The binding site on the outer membrane lipoprotein omp10 homolog from Pseudomonadota poses a problem of mixed chemistry. Its strands expose aliphatic, aromatic and small polar side chains, while the bordering loops carry amides and charges of both signs. A binder has to cover the nonpolar surface without stranding the polar groups it shields from water. Here a 90-residue helical minibinder is edited step by step, always starting from the best design so far. All structures and binding outcomes are computed predictions, and none has been measured.

Target sequence: MKPFAILTLLATAAALASCQSQPRELRPMSSAPQATGVEGSWVDPNGIVSTFAGGTFSTRTTDTNQLLASGNYVNVSPTLVEINMTSLVRNTQSKVNCALATPAQLNCTTDSGAQFSLARRG

Starting binder sequence: NEPYNSELALRRLAEAVENGDPQEALKQLRLLRANGDEEMRAAVHEAMNKLNDLIFDLMMTGDTEKFRRDFRRVMRRQIRRLIRVDKRAQ

This is the structural model for those sequences.
């Protein structure tokens, strides 16, 4: 029946197991402290720290390590991020849009129109 | 360096609350925590959590009138507790 059966066995078994292509890290990668994009930690003047990592967002206090909010973010552009968060303080969901004004300054607007700025912590 | 005085720190905390100054309130809470016994540290931890909740709500809403009202209401209650804890340590 299937002349394609031969072709399919090759195509699949092969190497198209792209799955193992986790690149070996180059040693110096982790030591390059270059501030790019939104990833990393950001702090407001009161010591509330926001962390962006791998599409996940969270906000914590430094004084008591209290989790205030968590959620997800997507990059709308290289300088714009949209955050969908759940506030544990308000027990609500909200959207926050942040722009990189510089590599070290993030300017945010909430869906209620509140505005605040964050400084890169590291 | 001014020597630590818990009564002065509590008075300055109360003034910060009445003036609507959360950063000064956090500063005085840090002094109370750094110099207090275990009971004071636990009471300060709770006060800080409540204050940080209010600060985060202000950050998200921008509602400064609500913040000032809630800041005074919530923190006056916390200050009364801190005063009781401080008296037991004397």
């Amino acid at each position: 029946m299937k002349p394609f059966a031969i072709l399919t066995l090759l195509a699949t078994a092969a190497a198209l197991a792209s799955c193992q292509s986790q690149p070996r890290e180059l040693r110096p990668m982790s030591s390059a402290p270059q501030a790019t994009g939104v990833e990393g930690s950001w702090v407001d003047p009161n010591g509330i720290v926001s962390t962006f990592a791998g599409g996940t967002f969270s906000t914590r206090t430094t004084d008591t390590n209290q989790l205030l909010a968590s959620g997800n973010y997507v990059n709308v552009s290289p300088t714009l991020v949209e955050i969908n968060m759940t506030s544990l303080v308000r027990n609500t969901q909200s959207k926050v849009n942040c722009a990189l004004a510089t590599p070290a300054q993030l300017n945010c607007t909430t869906d209620s129109g509140a505005q605040f700025s964050l400084a890169r912590r590291g | 360096n001014e020597p630590y005085n818990s009564e002065l720190a509590l008075r300055r905390l109360a003034e910060a609350v009445e003036n609507g100054d959360p950063q000064e309130a956090l500063k005085q809470l840090r002094l109370l925590r750094a110099n207090g016994d275990e009971e004071m540290r636990a009471a300060v931890h709770e006060a800080m959590n409540k204050l940080n909740d209010l600060i985060f709500d202000l950050m998200m809403t921008g509602d400064t009138e609500k913040f000032r009202r809630d800041f005074r209401r919530v923190m006056r209650r916390q200050i009364r507790r801190l005063i009781r804890v401080d008296k037991r340590a004397q």

Binder helix 3 lies across the site, and helix 2 reaches the loops bearing target N46 and D63. Residues belong to the binder unless identified as the target's.

## Step 1: R33K+H45K

R33, on helix 2, forms a salt bridge with target D63 and a hydrogen bond to its backbone, while H45, on helix 3, rests against target T64. With lysine at both positions, the design comes out behind in the prediction. Each lysine only grazes the former partner, and R30 loses its own bridge to target D63. Several contacts with one loop loosen together, so neither replacement can be singled out.

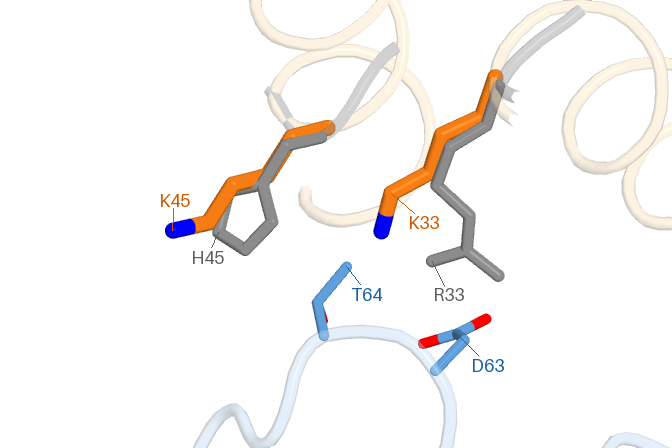
R33K+H45K beside target D63 and T64, with old side chains gray, new ones orange and target residues blue. Throughout, dashed lines are the polar contacts of just the one model drawn; some don't hold up in repeat predictions, and the text doesn't count them.

## Step 2: L26V+D53N

L26, on helix 2, brushes target N46 and D63. D53, on helix 3, hydrogen-bonds to target Q66 and lies against target V89. The pair of replacements is predicted to be harmless. V26 loses contact, but N53 keeps both interactions, suggesting that a neutral amide can serve here. Both arginine bridges to target D63 also disappear without evident cost, as N52 gains a hydrogen bond to it.

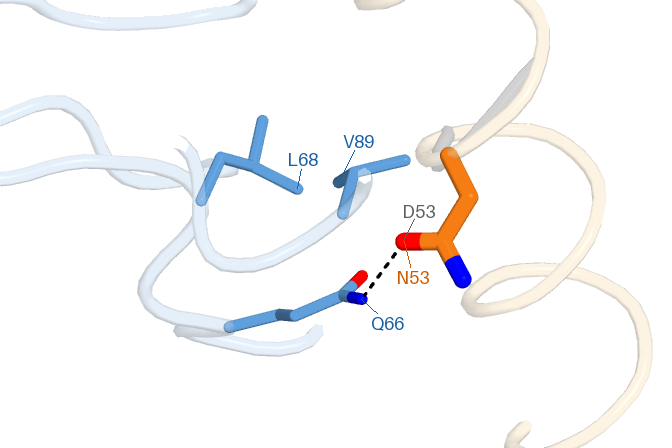
D53N with target Q66, L68 and V89.

## Step 3: R33Q+I55V

These replacements alter R33, paired with target D63, and I55, which sits on helix 3 against target N46 and I48. The result is expected to be a much weaker binder. Q33 finds no lasting partner, and valine, one carbon shorter than isoleucine, reaches only target N46. Lost nonpolar coverage may contribute, though its effect is not isolated.

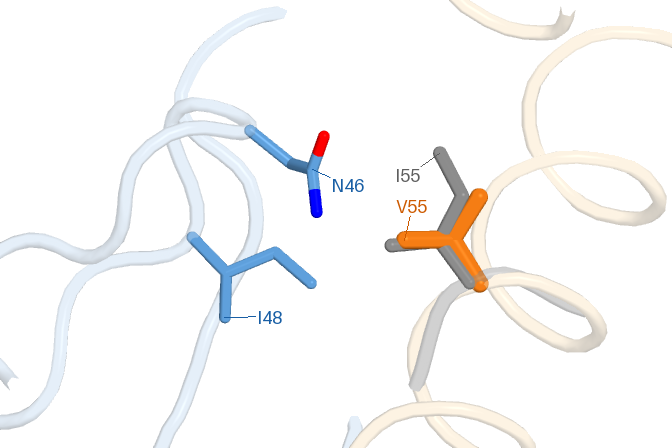
I55V with target N46 and I48.

## Step 4: D53E+M59R

D53 contacts target Q66 and V89, and M59, farther along helix 3, leans on target F116. This design comes out ahead in the prediction, and both replacements are carried forward. E53 preserves the aspartate's contacts. R59 still lies on target F116 and adds a salt bridge to target D44, while F56 gains contact with target M85. Arginine plausibly suits a spot where an aromatic ring adjoins an acid, but the credit belongs to the pair.

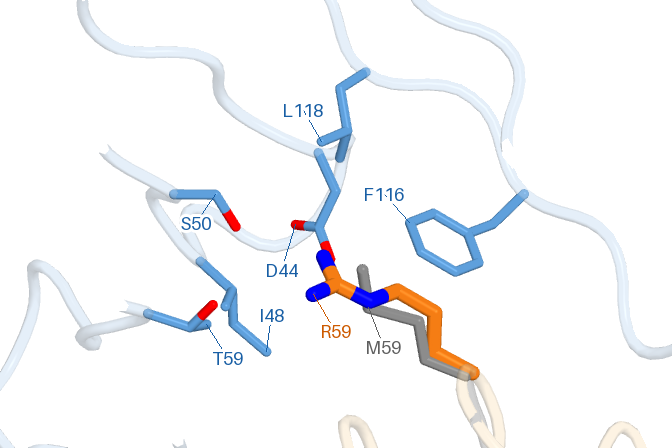
M59R with target D44, I48, S50, T59, F116 and L118.

## Step 5: H45K

H45, which rests on target T64, is now replaced alone. The design comes out level in the prediction and is not adopted. Lysine maintains the contact, suggesting that the imidazole ring is unnecessary. Elsewhere, K66 approaches the like charge of target R90 with no apparent penalty.

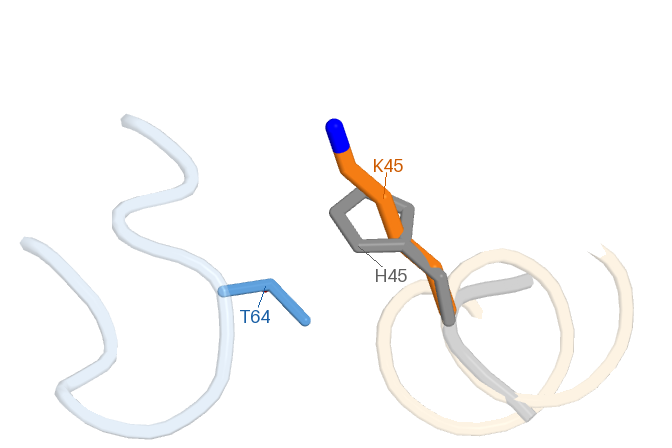
H45K beside target T64.

## Step 6: R33F+R59W

Aromatic residues replace two arginines, R33 at target D63 and R59 at target D44 and F116. The combination is predicted to be harmful. F33 makes no stable contact. W59 hydrogen-bonds to target D44 and spreads over target I48, T59, F116 and L118, while F56 leaves target M85. The broader packing may not repay the loss of charge pairing.

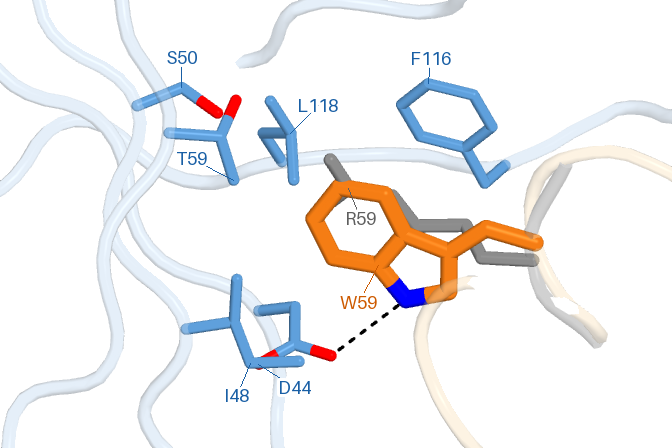
R59W with target D44, I48, S50, T59, F116 and L118.

## Step 7: E53A+F56A

E53 engages target Q66 and V89, and F56, in the middle of the interface, covers target T59, L68, A69, M85 and V89. The double alanine design falls far behind in the prediction. A53 retains target V89 but cannot hydrogen-bond, and A56 only skims target I48 and L68. Removing the ring probably leaves the central patch poorly filled, although the lost hydrogen bond may also count.

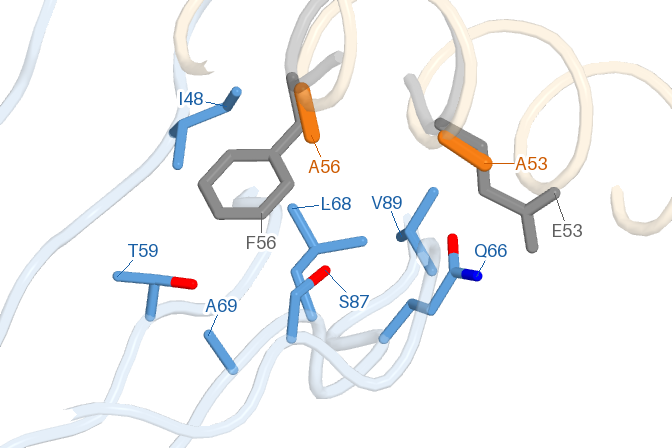
E53A+F56A with target I48, T59, Q66, L68, A69, S87 and V89.

## Step 8: R30L+R59M

R30, on helix 2, pairs with target D63, and R59 with target D44. Making both nonpolar is expected to give a weaker binder. L30 has no consistent partner, and M59 touches target D44 and F116 without offering a charge. The R33 bridge also breaks. Since step 2 tolerates losing the bridges to target D63, position 59 is the likelier cause.

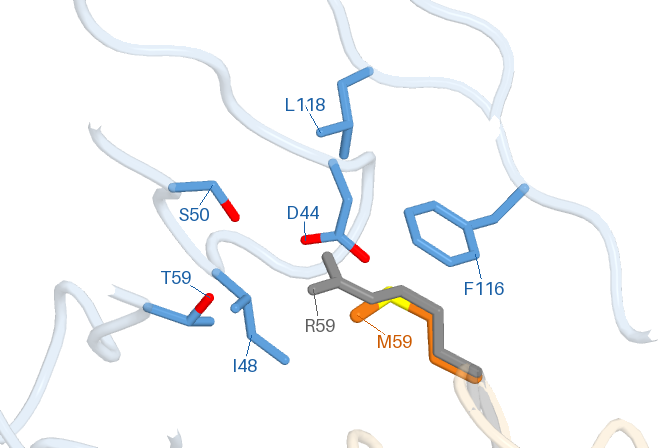
R59M with target D44, I48, S50, T59, F116 and L118.

## Step 9: H45N+F56Y

H45 borders target T64, and F56 covers the nonpolar center. Replacing them with asparagine and tyrosine is predicted to be harmless. N45 stays on target T64. Y56 contacts target I48, T59 and L68, giving up target A69, M85 and V89, while M60 reaches target F116. An aromatic ring at 56 seems able to serve with somewhat different neighbors.

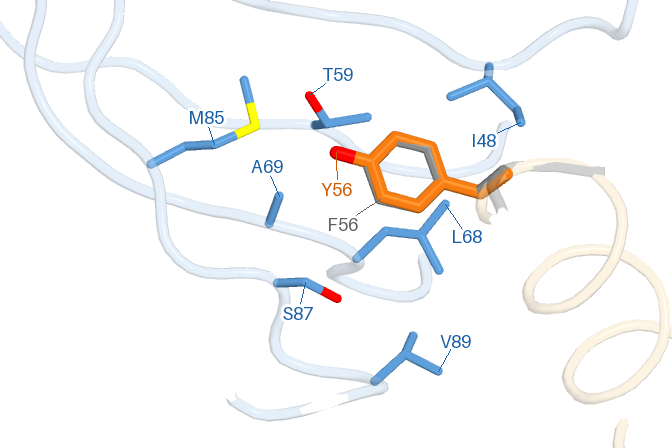
F56Y with target I48, T59, L68, A69, M85, S87 and V89.

## Step 10: L26A+R33Q

Both replacements fall on helix 2, where L26 lightly touches target N46 and D63, and R33 bonds to the latter. The design holds level in the prediction. Neither new residue keeps a regular contact, R30 loses its bridge, and N52 hydrogen-bonds to target D63. R33 thus appears dispensable here, which casts suspicion on I55V in step 3. However, I55 also leaves target I48 in this design, so that contact alone cannot explain the earlier drop.

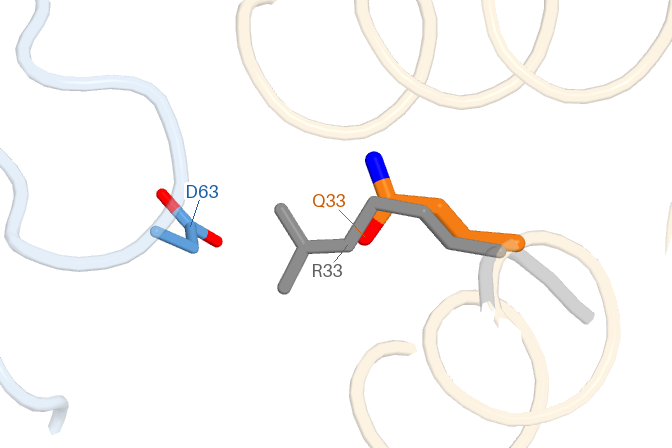
R33Q beside target D63.

## Step 11: N52Q+T61I

On helix 3, N52 lies against target T61, and the binder's own T61 grazes target R90, S112 and A114. Together the replacements are predicted to be very harmful. Q52 keeps its neighbor and adds hydrogen bonds to target D63 and the backbone of target G47. I61 remains peripheral, but M60 loses its backbone hydrogen bond to target T110. The larger side chains may shift the helix at a cost that the new bonds cannot cover.

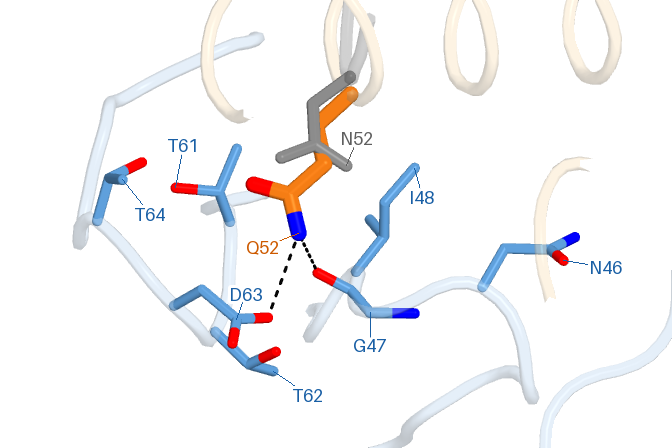
N52Q with target N46, G47, I48, T61, T62, D63 and T64.

## Step 12: T61A

Binder T61, with its faint contacts to target R90, S112 and A114, is changed alone. The alanine variant is expected to be a weaker binder. It still brushes target S112 and A114, and K66 moves near target R90, as it does harmlessly in step 5. The contacts do not explain this result.

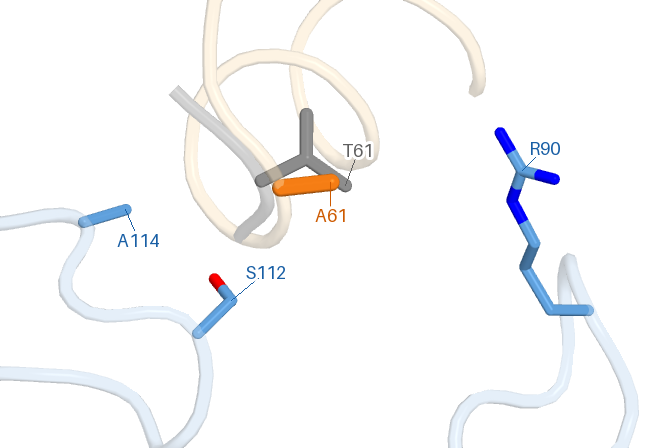
T61A with target R90, S112 and A114.

## Step 13: N49Q

N49, on helix 3, hydrogen-bonds to target T64 and lies against both it and target Q66. Lengthening the amide is predicted to be harmless. Q49 keeps the packing without the hydrogen bond, so that bond probably contributes little.

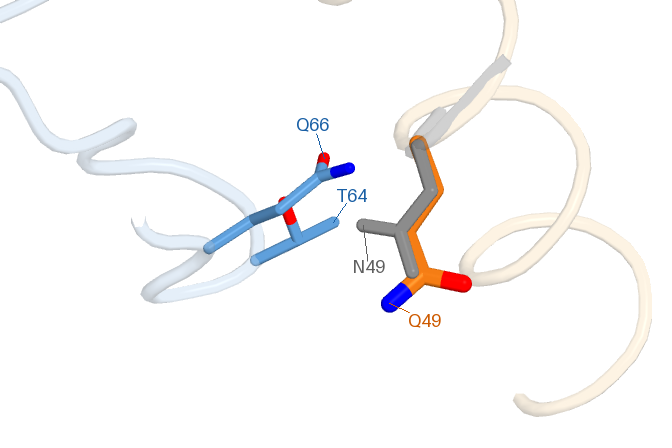
N49Q with target T64 and Q66.

## Step 14: N52S

N52, resting against target T61, is replaced with serine. The design is expected to be a stronger binder and becomes the best design so far. S52 only lightly touches target I48, T61, Q66 and L68, while Q23 on helix 2 settles against target P45. A smaller side chain may let the helix seat more comfortably, which would also fit the glutamine result in step 11.

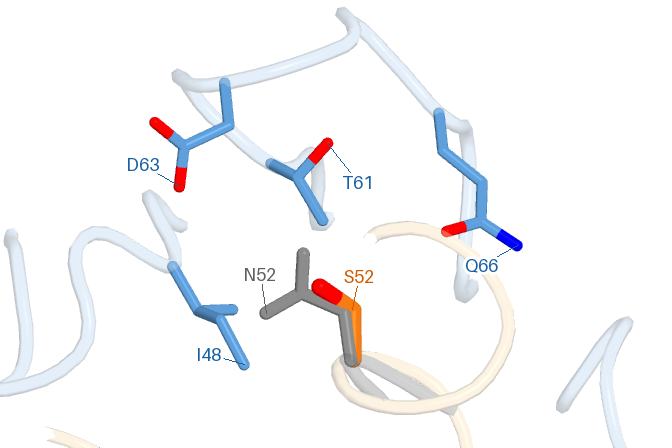
N52S with target I48, T61, D63 and Q66.

## Step 15: D57S+R59K

Two salt bridges on helix 3 are involved, from D57 to target R90 and from R59 to target D44. The edited design comes out behind in the prediction. K59 preserves its bridge and the contact with target F116, whereas S57 merely skirts target V89 and R90. The missing acid is a plausible cause, though lysine may also be an imperfect substitute for arginine.

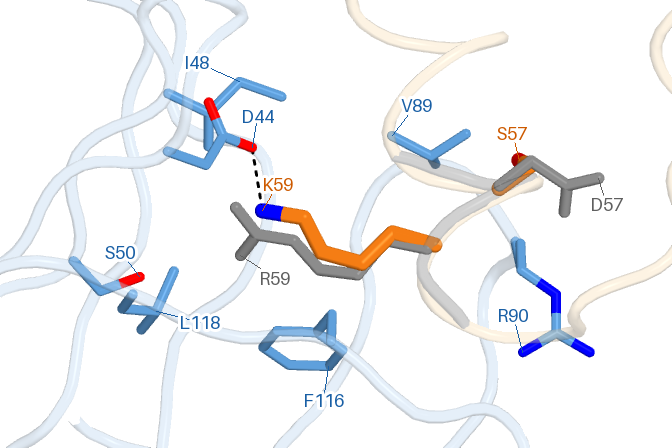
D57S+R59K with target D44, I48, S50, V89, R90, F116 and L118.

## Step 16: H45Y+D57E

H45 contacts target T64, and D57 pairs with target R90. With tyrosine and glutamate in their places, the design is expected to bind about equally well and is not adopted. Y45 rests on the same threonine, and E57 keeps the salt bridge while lying against the arginine. Charge seems to matter more than length at position 57.

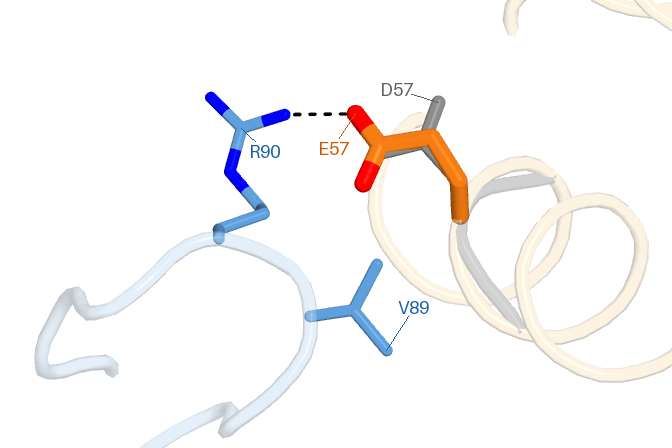
D57E with target V89 and R90.

## Step 17: L26M+E53K

L26 now sits against target N46, while E53 contacts target Q66 and V89. This pair comes out far behind in the prediction. M26 only grazes target D63, and K53 keeps target V89 but loses the hydrogen bond to target Q66. Earlier replacements at 26 are tolerated, so the charge reversal at 53, near the loop bearing target R90, is the likelier cause.

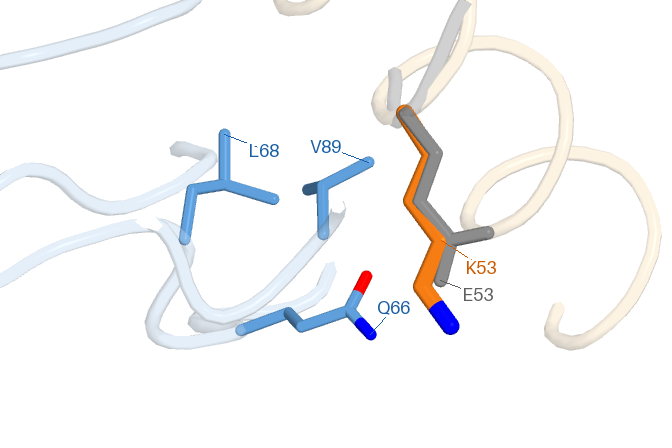
E53K with target Q66, L68 and V89.

## The resulting design

The best design overall is that of step 14, carrying N52S+D53E+M59R. It comes out far ahead of the start in the prediction, and its interface is modelled with confidence.

Final binder sequence: NEPYNSELALRRLAEAVENGDPQEALKQLRLLRANGDEEMRAAVHEAMNKLSELIFDLRMTGDTEKFRRDFRRVMRRQIRRLIRVDKRAQ

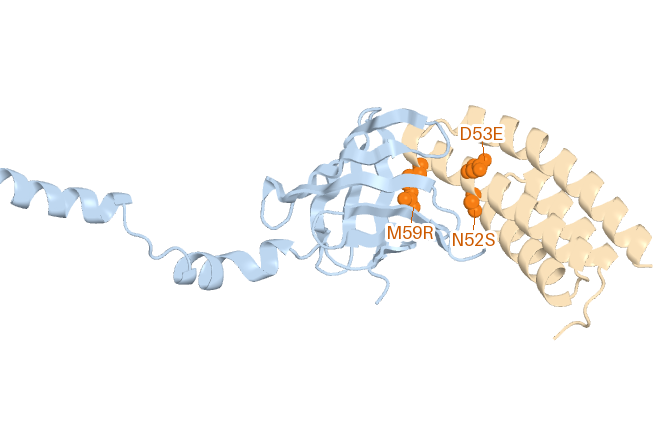
The final complex, with the target pale blue, the binder pale orange and side chains that differ from the start as orange spheres.

The predictions favor an interface carried by helix 3. Its center takes an aromatic residue at 56 over target T59 and L68, flanked by isoleucine at 55 and a small serine at 52. M60, never replaced, packs against target M85 and T110. Around this center, the favored residues are arginine at 59 for target D44 and F116, an acid at 57 for target R90, and an acid or amide at 53 for target Q66. Threonine is preferred at 61 for reasons that remain unclear. Positions 26, 45 and 49 appear permissive, and the helix 2 bridges to target D63 can sometimes be spared.

The predictions disfavor shrinking 55 or 56, enlarging 52, placing alanine or lysine at 53, and removing the charge at 57 or 59, although each of these warnings rests on paired replacements.